Mutating a minibinder against the BLNK SH2 domain

The target is the SH2 domain of chicken B-cell linker protein (BLNK).

Target sequence: WYAATCDRKTAEDALYRSNKDGSFLIRKSSGQDSRQPYTLVVFYNRRVYNIPIRFIESTRQYALGREKCGEERFDSVAEIVENHQHTSLVLIDSQNNTKDSTKLKYIV

Starting binder: SEREIRRIFREAKNDVLDAVRKDPRVYIVIRYDAKYHSYRILERVAERLDREFRRRGYKRFSVSVYEDDGYIYIMIPAVRPQ

Backbone model:
Amino acid sequence: WYAATCDRKTAEDALYRSNKDGSFLIRKSSGQDSRQPYTLVVFYNRRVYNIPIRFIESTRQYALGREKCGEERFDSVAEIVENHQHTSLVLIDSQNNTKDSTKLKYIV
Amino acid sequence: SEREIRRIFREAKNDVLDAVRKDPRVYIVIRYDAKYHSYRILERVAERLDREFRRRGYKRFSVSVYEDDGYIYIMIPAVRPQ
Repeated sequence: WYAATCDRKTAEDALYRSNKDGSFLIRKSSGQDSRQPYTLVVFYNRRVYNIPIRFIESTRQYALGREKCGEERFDSVAEIVENHQHTSLVLIDSQNNTKDSTKLKYIV
Repeated sequence: SEREIRRIFREAKNDVLDAVRKDPRVYIVIRYDAKYHSYRILERVAERLDREFRRRGYKRFSVSVYEDDGYIYIMIPAVRPQ
């Protein structure tokens, strides 16, 4: 894996052009919070989902999503990617009632 | 409104039930268009989901809301086994 150096719009455009379900990339987060250094961007069913990746300074680990008690933590971003190559993300768009799960398949 | 909260909650509850029954280890992300949805309403929906699934025996069930550039996400991280 690698962190895309392009901005959010460019990253999303690349995923839309790939048009392959399970396409993903990791980009630097656009926010000012140093505890959220990256964002996992997943393409599925012609939609993009932006999921934050946090860095936990106390243990020097990473976690996917917002902070929650008992959350799974990983020693690297690569371990998050590897985990979700085998364990599905369930991606639901409220407007279209699409209920699909995907694994991370194609790095863009 | 309370009517809006109940409607969204019912829909999301069914989606989450379907997902966790297939695989309790999944990470669930529900995307809402911020043009048509309120962050405050979705926070209340998330609170109801949290209570409902804990009542159903999902002891480590935890729900968060994340807003990002025109979308609001309800995020439910993987339930860790025992």

Every structure and binding effect described here is predicted by computation, and none has been measured.

The first mutant, R31K + D50R, performs about as well as the starting binder in silico. On the binder's first strand, K31 keeps the arginine's hydrogen bonds to target V48, I92 and S94. It gives up a salt bridge with target D93 but also escapes the like charge of target R47, and these effects may cancel. Position 50, in the binder's second helix, has no lasting contact either way. The starting binder remains the parent sequence.

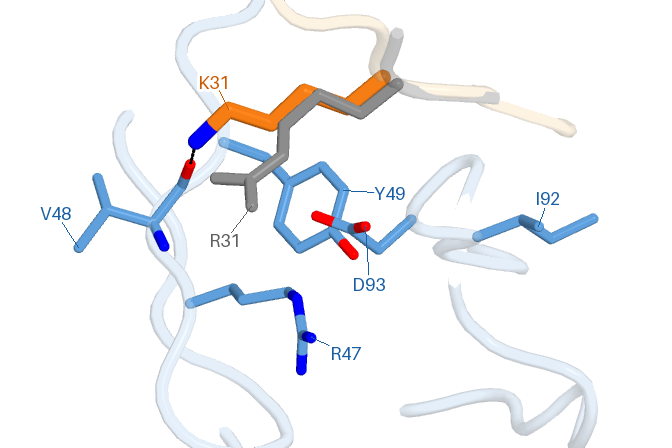
R31K near target R47, V48 and D93, with the old side chain gray, the new one orange and target residues blue. In every panel, a dashed line is a polar contact in that particular model; the text follows the consensus of the predictions, so the two can differ.

R31P + S64K underperforms the parent sequence by a wide margin in silico. The complex cannot be modelled reliably, so the new contacts are unknown. Proline lacks a backbone NH and probably disrupts the strand pairing with target I92 and S94, though replacing binder S64, which lies against target R66, could also contribute.

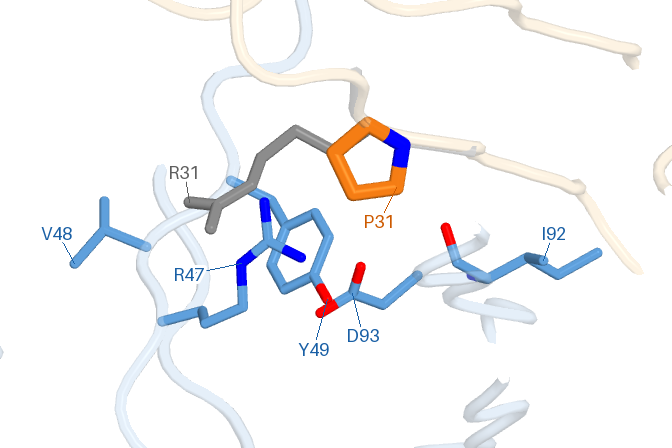
R31P with target V48, I92 and D93.

R25K outperforms the parent sequence in silico and is carried forward. At the start of the binder's first strand, the arginine only grazes target T87, whereas the lysine forms a salt bridge with target E72. That pairing plausibly explains the gain, even though binder D69 loses its salt bridge with target R8.

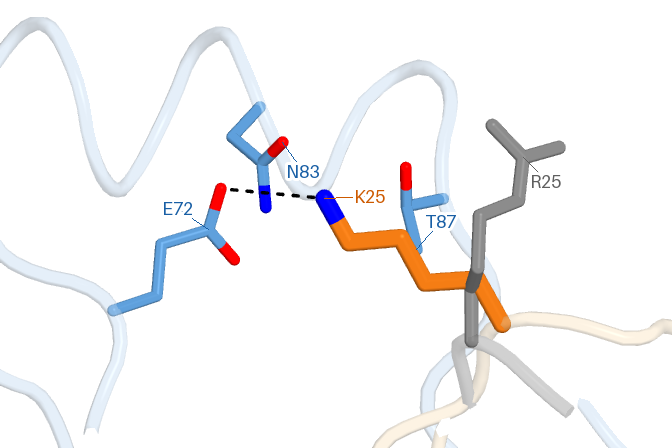
R25K with target E72, N83 and T87.

With Y27L + R31N, the binder underperforms in silico. On the first strand, leucine still touches target L64 and L89, but loses the tyrosine's hydrogen bond to the L64 backbone and its contacts with target H84 and S88. Binder N31 preserves the strand pairing but has no charge to offer target D93. Either mutation could be responsible.

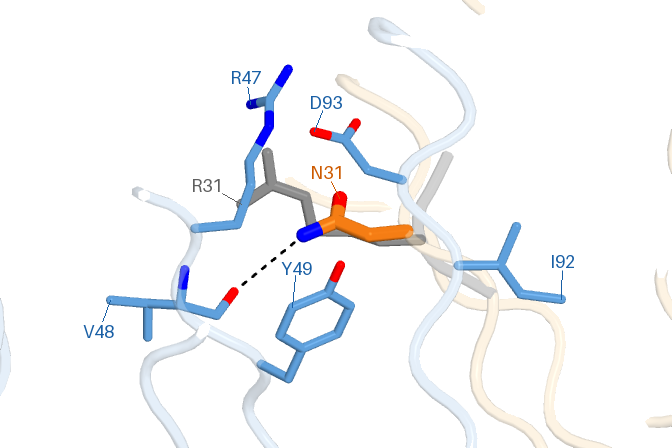
R31N beside target V48, Y49 and D93.

The mutant I28Y + Y36N underperforms badly in silico. Binder position 28 still meets target V90, but binder A19 loses its contact there, and the salt bridge from binder K25 to target E72 disappears. Loop position 36 only brushes target Q95 before and after. A bulky ring may fit poorly where the binder's first helix and strand meet V90, although the two mutations are not separated here.

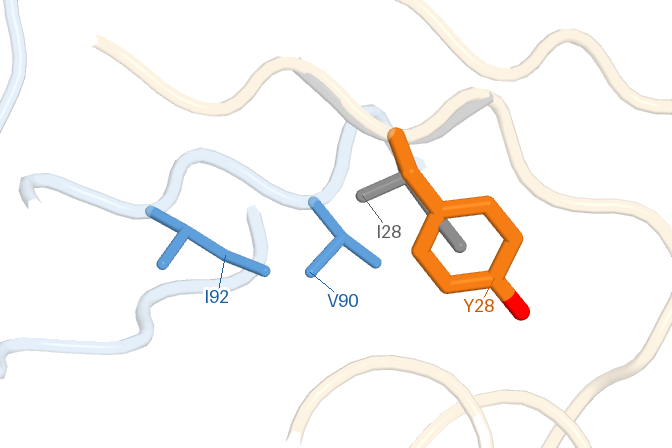
I28Y with target V90 and I92.

V63M leaves in silico performance about level and is not kept. This binder loop position loses its backbone hydrogen bond to target K68, as does binder V65 to target R66, and methionine finds no stable contact in return. Those bonds appear to be dispensable.

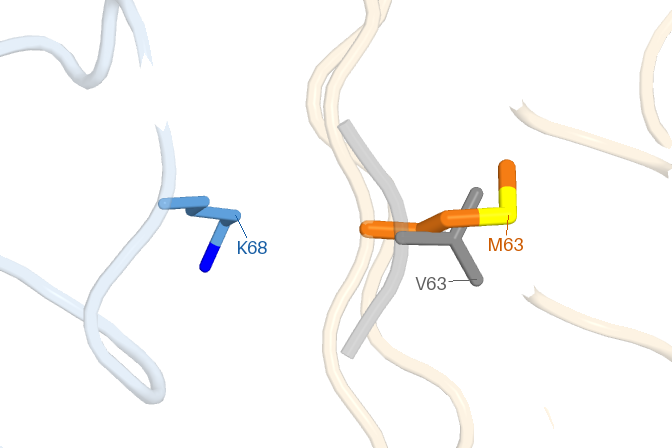
V63M near target K68.

D15A + M75L outperforms in silico and becomes the parent sequence. On the binder's third strand, methionine touches target P52, G65 and R66, while leucine rests against P52 alone. In the first helix, alanine gives up a salt bridge with target K99 and most of the contact with target I92. Elsewhere, binder D68 gains a salt bridge with target R27, and binder Y73 a hydrogen bond to target N50. The less flexible leucine may seat the sheet better, but this pair alone cannot assign the credit.

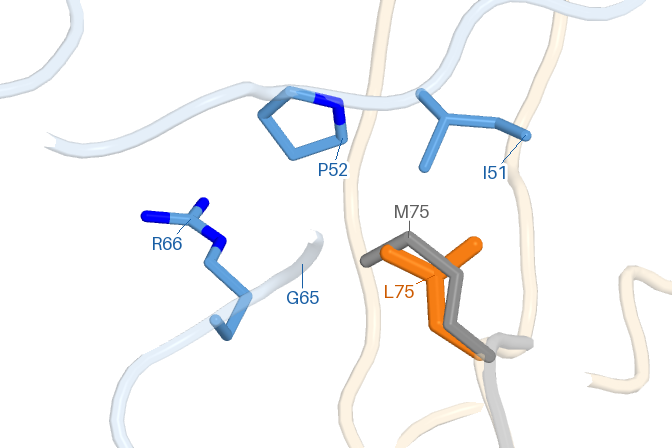
M75L among target I51, P52, G65 and R66.

On its own, R31K roughly matches the parent sequence in silico and is set aside. The binder again loses both the attraction to target D93 and the repulsion from target R47, while its backbone pairing holds. The backbone seems to matter more here than the choice between positive side chains.

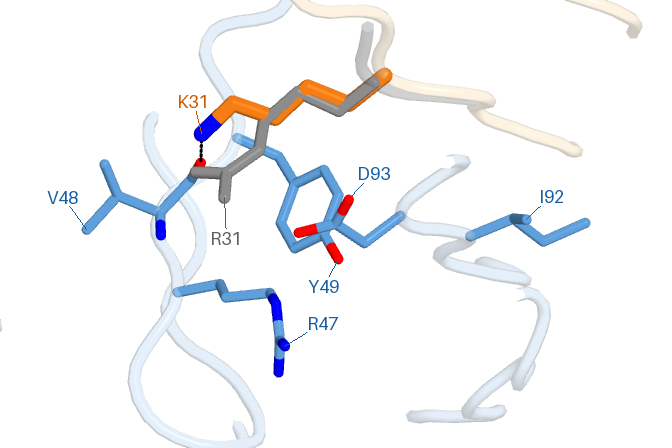
R31K with target R47, Y49 and D93.

For D68N + Y73F, the in silico result is essentially unchanged, so the parent sequence stays. On the binder's second strand, N68 loses salt bridges with target R8 and R27 but still hydrogen bonds to target N50. On the third, F73 loses the hydroxyl's bonds to N50 while its ring stays against target Y49 and N50. The lost polar contacts may be worth little more than the interactions with water that replace them.

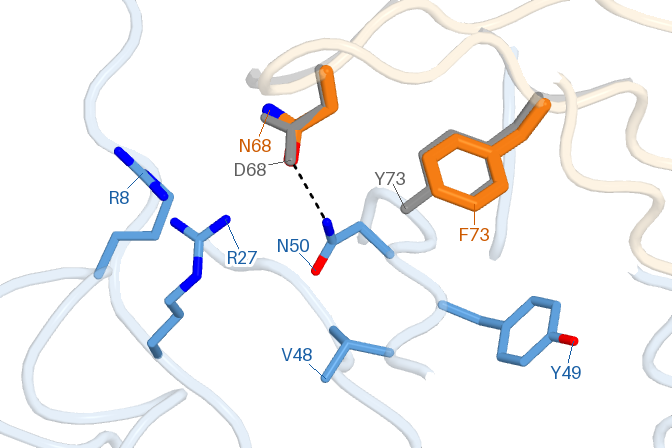
D68N + Y73F with target R8, R27, Y49 and N50.

H37D + Y66W underperforms the parent sequence in silico. On the second strand, tryptophan trades a hydrogen bond to target Q36 for one to the backbone of target N50, and spreads beyond target P52 onto I51, G65 and R66. Meanwhile, binder Y27 loses its hydrogen bond to target L64, and binder A19 and V29 lose contact with target V90 and I51. The larger ring may shift the binder out of position. Loop residue 37 also loses a faint contact with target S94, and its new charge could share the blame.

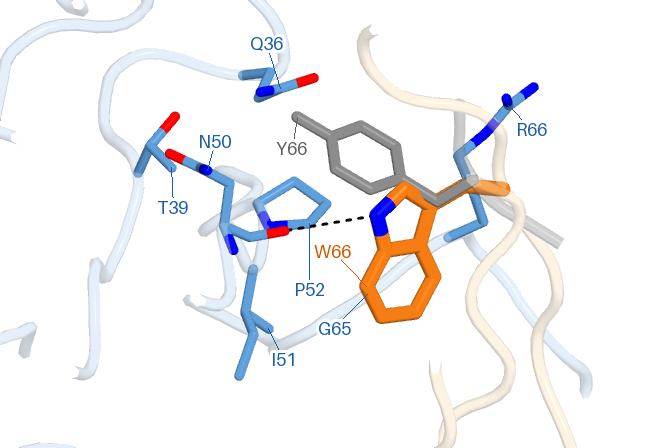
Y66W among target Q36, N50, I51, P52 and R66.

In silico, V26A + Y39K underperforms the parent sequence. The first-strand valine lies against target V90, whereas the smaller alanine meets target S88, and binder K25 loses its salt bridge with target E72. Position 39, in the second helix, gives up only a glancing contact with target R66. Reduced hydrophobic cover over V90 seems the likelier cause.

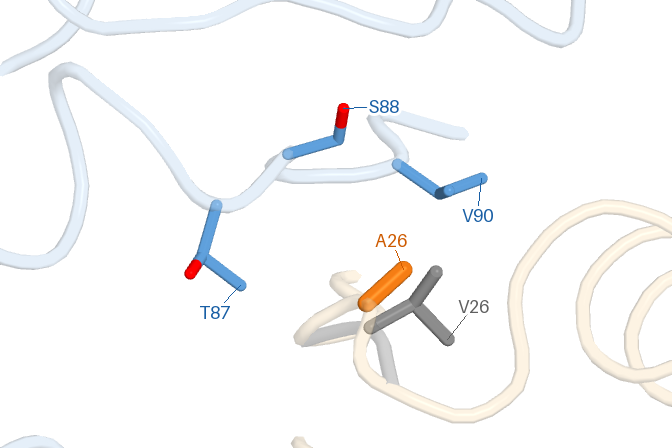
V26A with target T87, S88 and V90.

The pair A15D + R31K outperforms in silico, and both mutations enter the parent sequence. Restoring aspartate to the first helix brings back the salt bridge with target K99 and the contact with target I92. Binder K31 keeps the strand pairing without the bridge to target D93. Since R31K alone is neutral in the same background, the gain probably comes from D15. That suggests the earlier D15A + M75L mutant owes its advantage to the leucine.

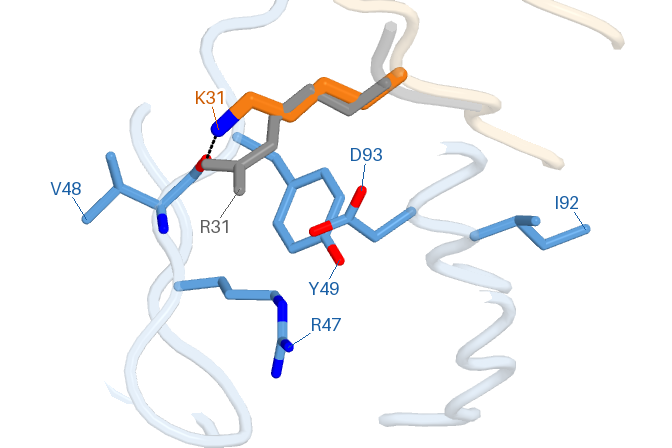
R31K alongside target R47, I92 and D93.

V26A + I28T underperforms heavily in silico. Binder position 26 again leaves target V90 for S88, and binder K25 loses its contacts with target E72 and T87. Threonine at binder position 28 still reaches V90, but it is smaller and more polar than isoleucine. Together, the mutations probably strip too much nonpolar surface from around that valine.

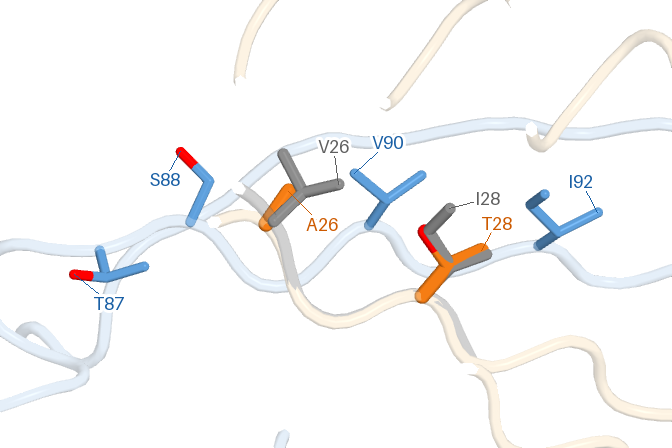
V26A + I28T near target S88, V90 and I92.

D68E + D69I performs on a par with the parent sequence in silico and is not adopted. The longer glutamate preserves the salt bridge with target R8. In the adjoining binder loop, a backbone hydrogen bond from I69 replaces the aspartate's contact with that arginine. This edge of the interface appears tolerant.

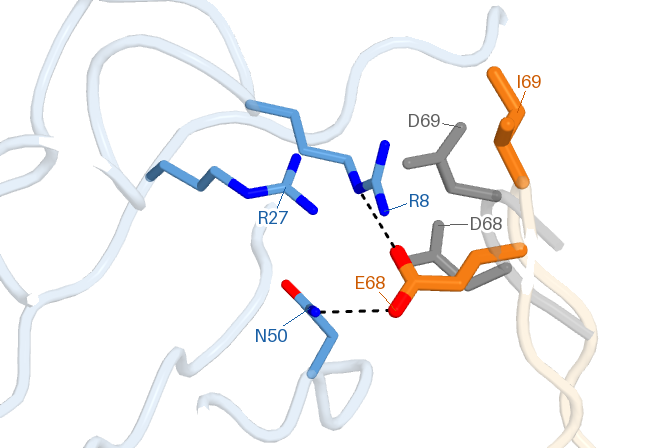
D68E + D69I with target R8, R27 and N50.

Y36L makes no appreciable difference in silico, leaving the parent sequence in place. The binder's loop tyrosine rests against target Q95, which leucine hardly reaches, and binder D18 loses its salt bridge with target K99. Neither contact looks essential.

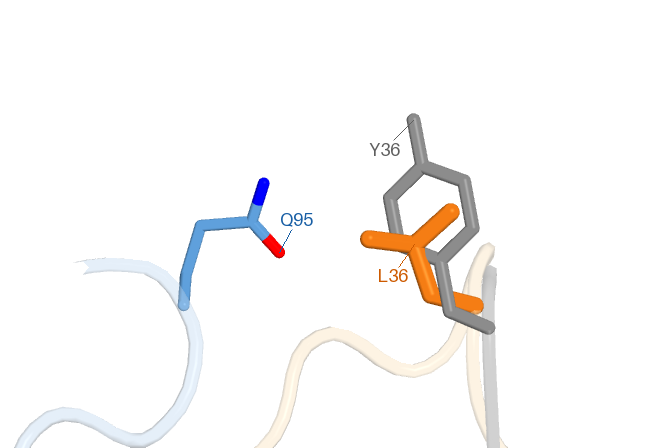
Y36L beside target Q95.

With S1G + Y39K, performance holds about steady in silico, and neither mutation is kept. The binder's N-terminal residue makes no persistent contact in either form, and position 39 loses only its slight touch on target R66. This tolerance points to V26A as the costly half of V26A + Y39K.

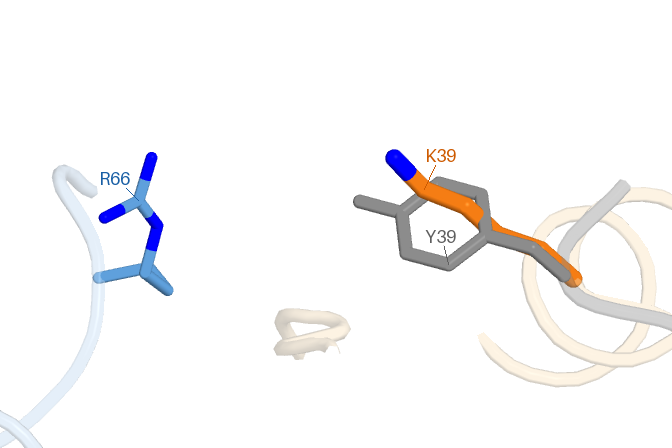
Y39K near target R66.

Y27W + R60Y comes out about even with the parent sequence in silico and is not carried forward. On the first strand, tryptophan adds contacts with target I51, T87 and L104, and hydrogen bonds to the backbone of T87 instead of target L64. Binder Y60, in a loop, settles against target E72, which the arginine only skims. However, binder K25 loses its bridge to E72 and binder A19 leaves target V90, which may offset the added surface.

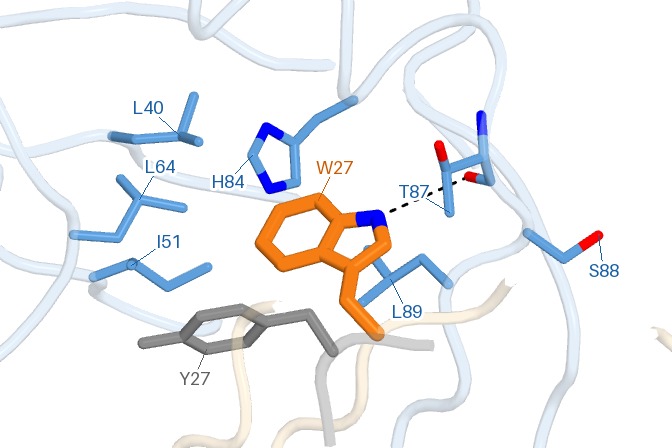
Y27W among target I51, L64, H84, T87 and L89.

The best design overall carries R25K + R31K + M75L. It far outperforms the starting binder in silico, and its interface is predicted with confidence.

Final binder: SEREIRRIFREAKNDVLDAVRKDPKVYIVIKYDAKYHSYRILERVAERLDREFRRRGYKRFSVSVYEDDGYIYILIPAVRPQ

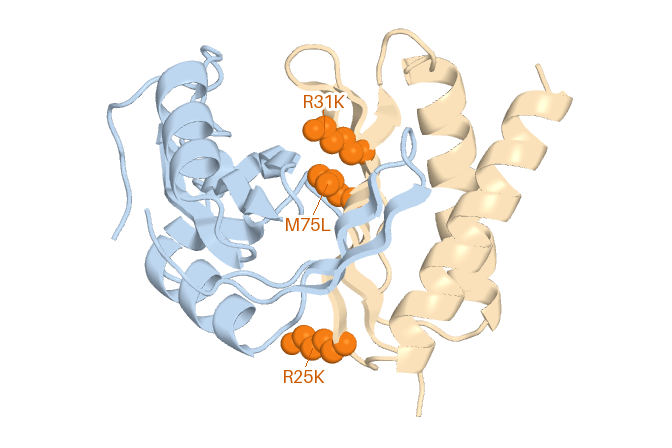
The final complex, with the target pale blue, the binder pale orange and the side chains of R25K, R31K and M75L as orange spheres.

The predictions favor a binder whose first strand pairs, through the backbone of positions 27, 29 and 31, with the target stretch from S88 to S94. Around target V90, they favor branched hydrophobic side chains at binder positions 26 and 28, with A19 alongside. Binder position 27 appears to suit an aromatic ring that can donate a hydrogen bond, and position 31 accepts lysine or arginine. The charges that seem most useful are binder K25 facing target E72 and binder D15 facing target K99. Near target P52, the preferred design has tyrosine at 66 and leucine at 75, while binder positions 63, 68 and 69 tolerate the substitutions tried.

The predictions disfavor mutants with proline in the pairing strand, alanine at 26, or tyrosine or threonine at 28, as well as Y27L + R31N and H37D + Y66W. All of these warnings come from paired mutations, so the blame on any single residue is an inference. Larger side chains that add contacts bring no predicted benefit here when the existing fit around the first strand is lost in exchange.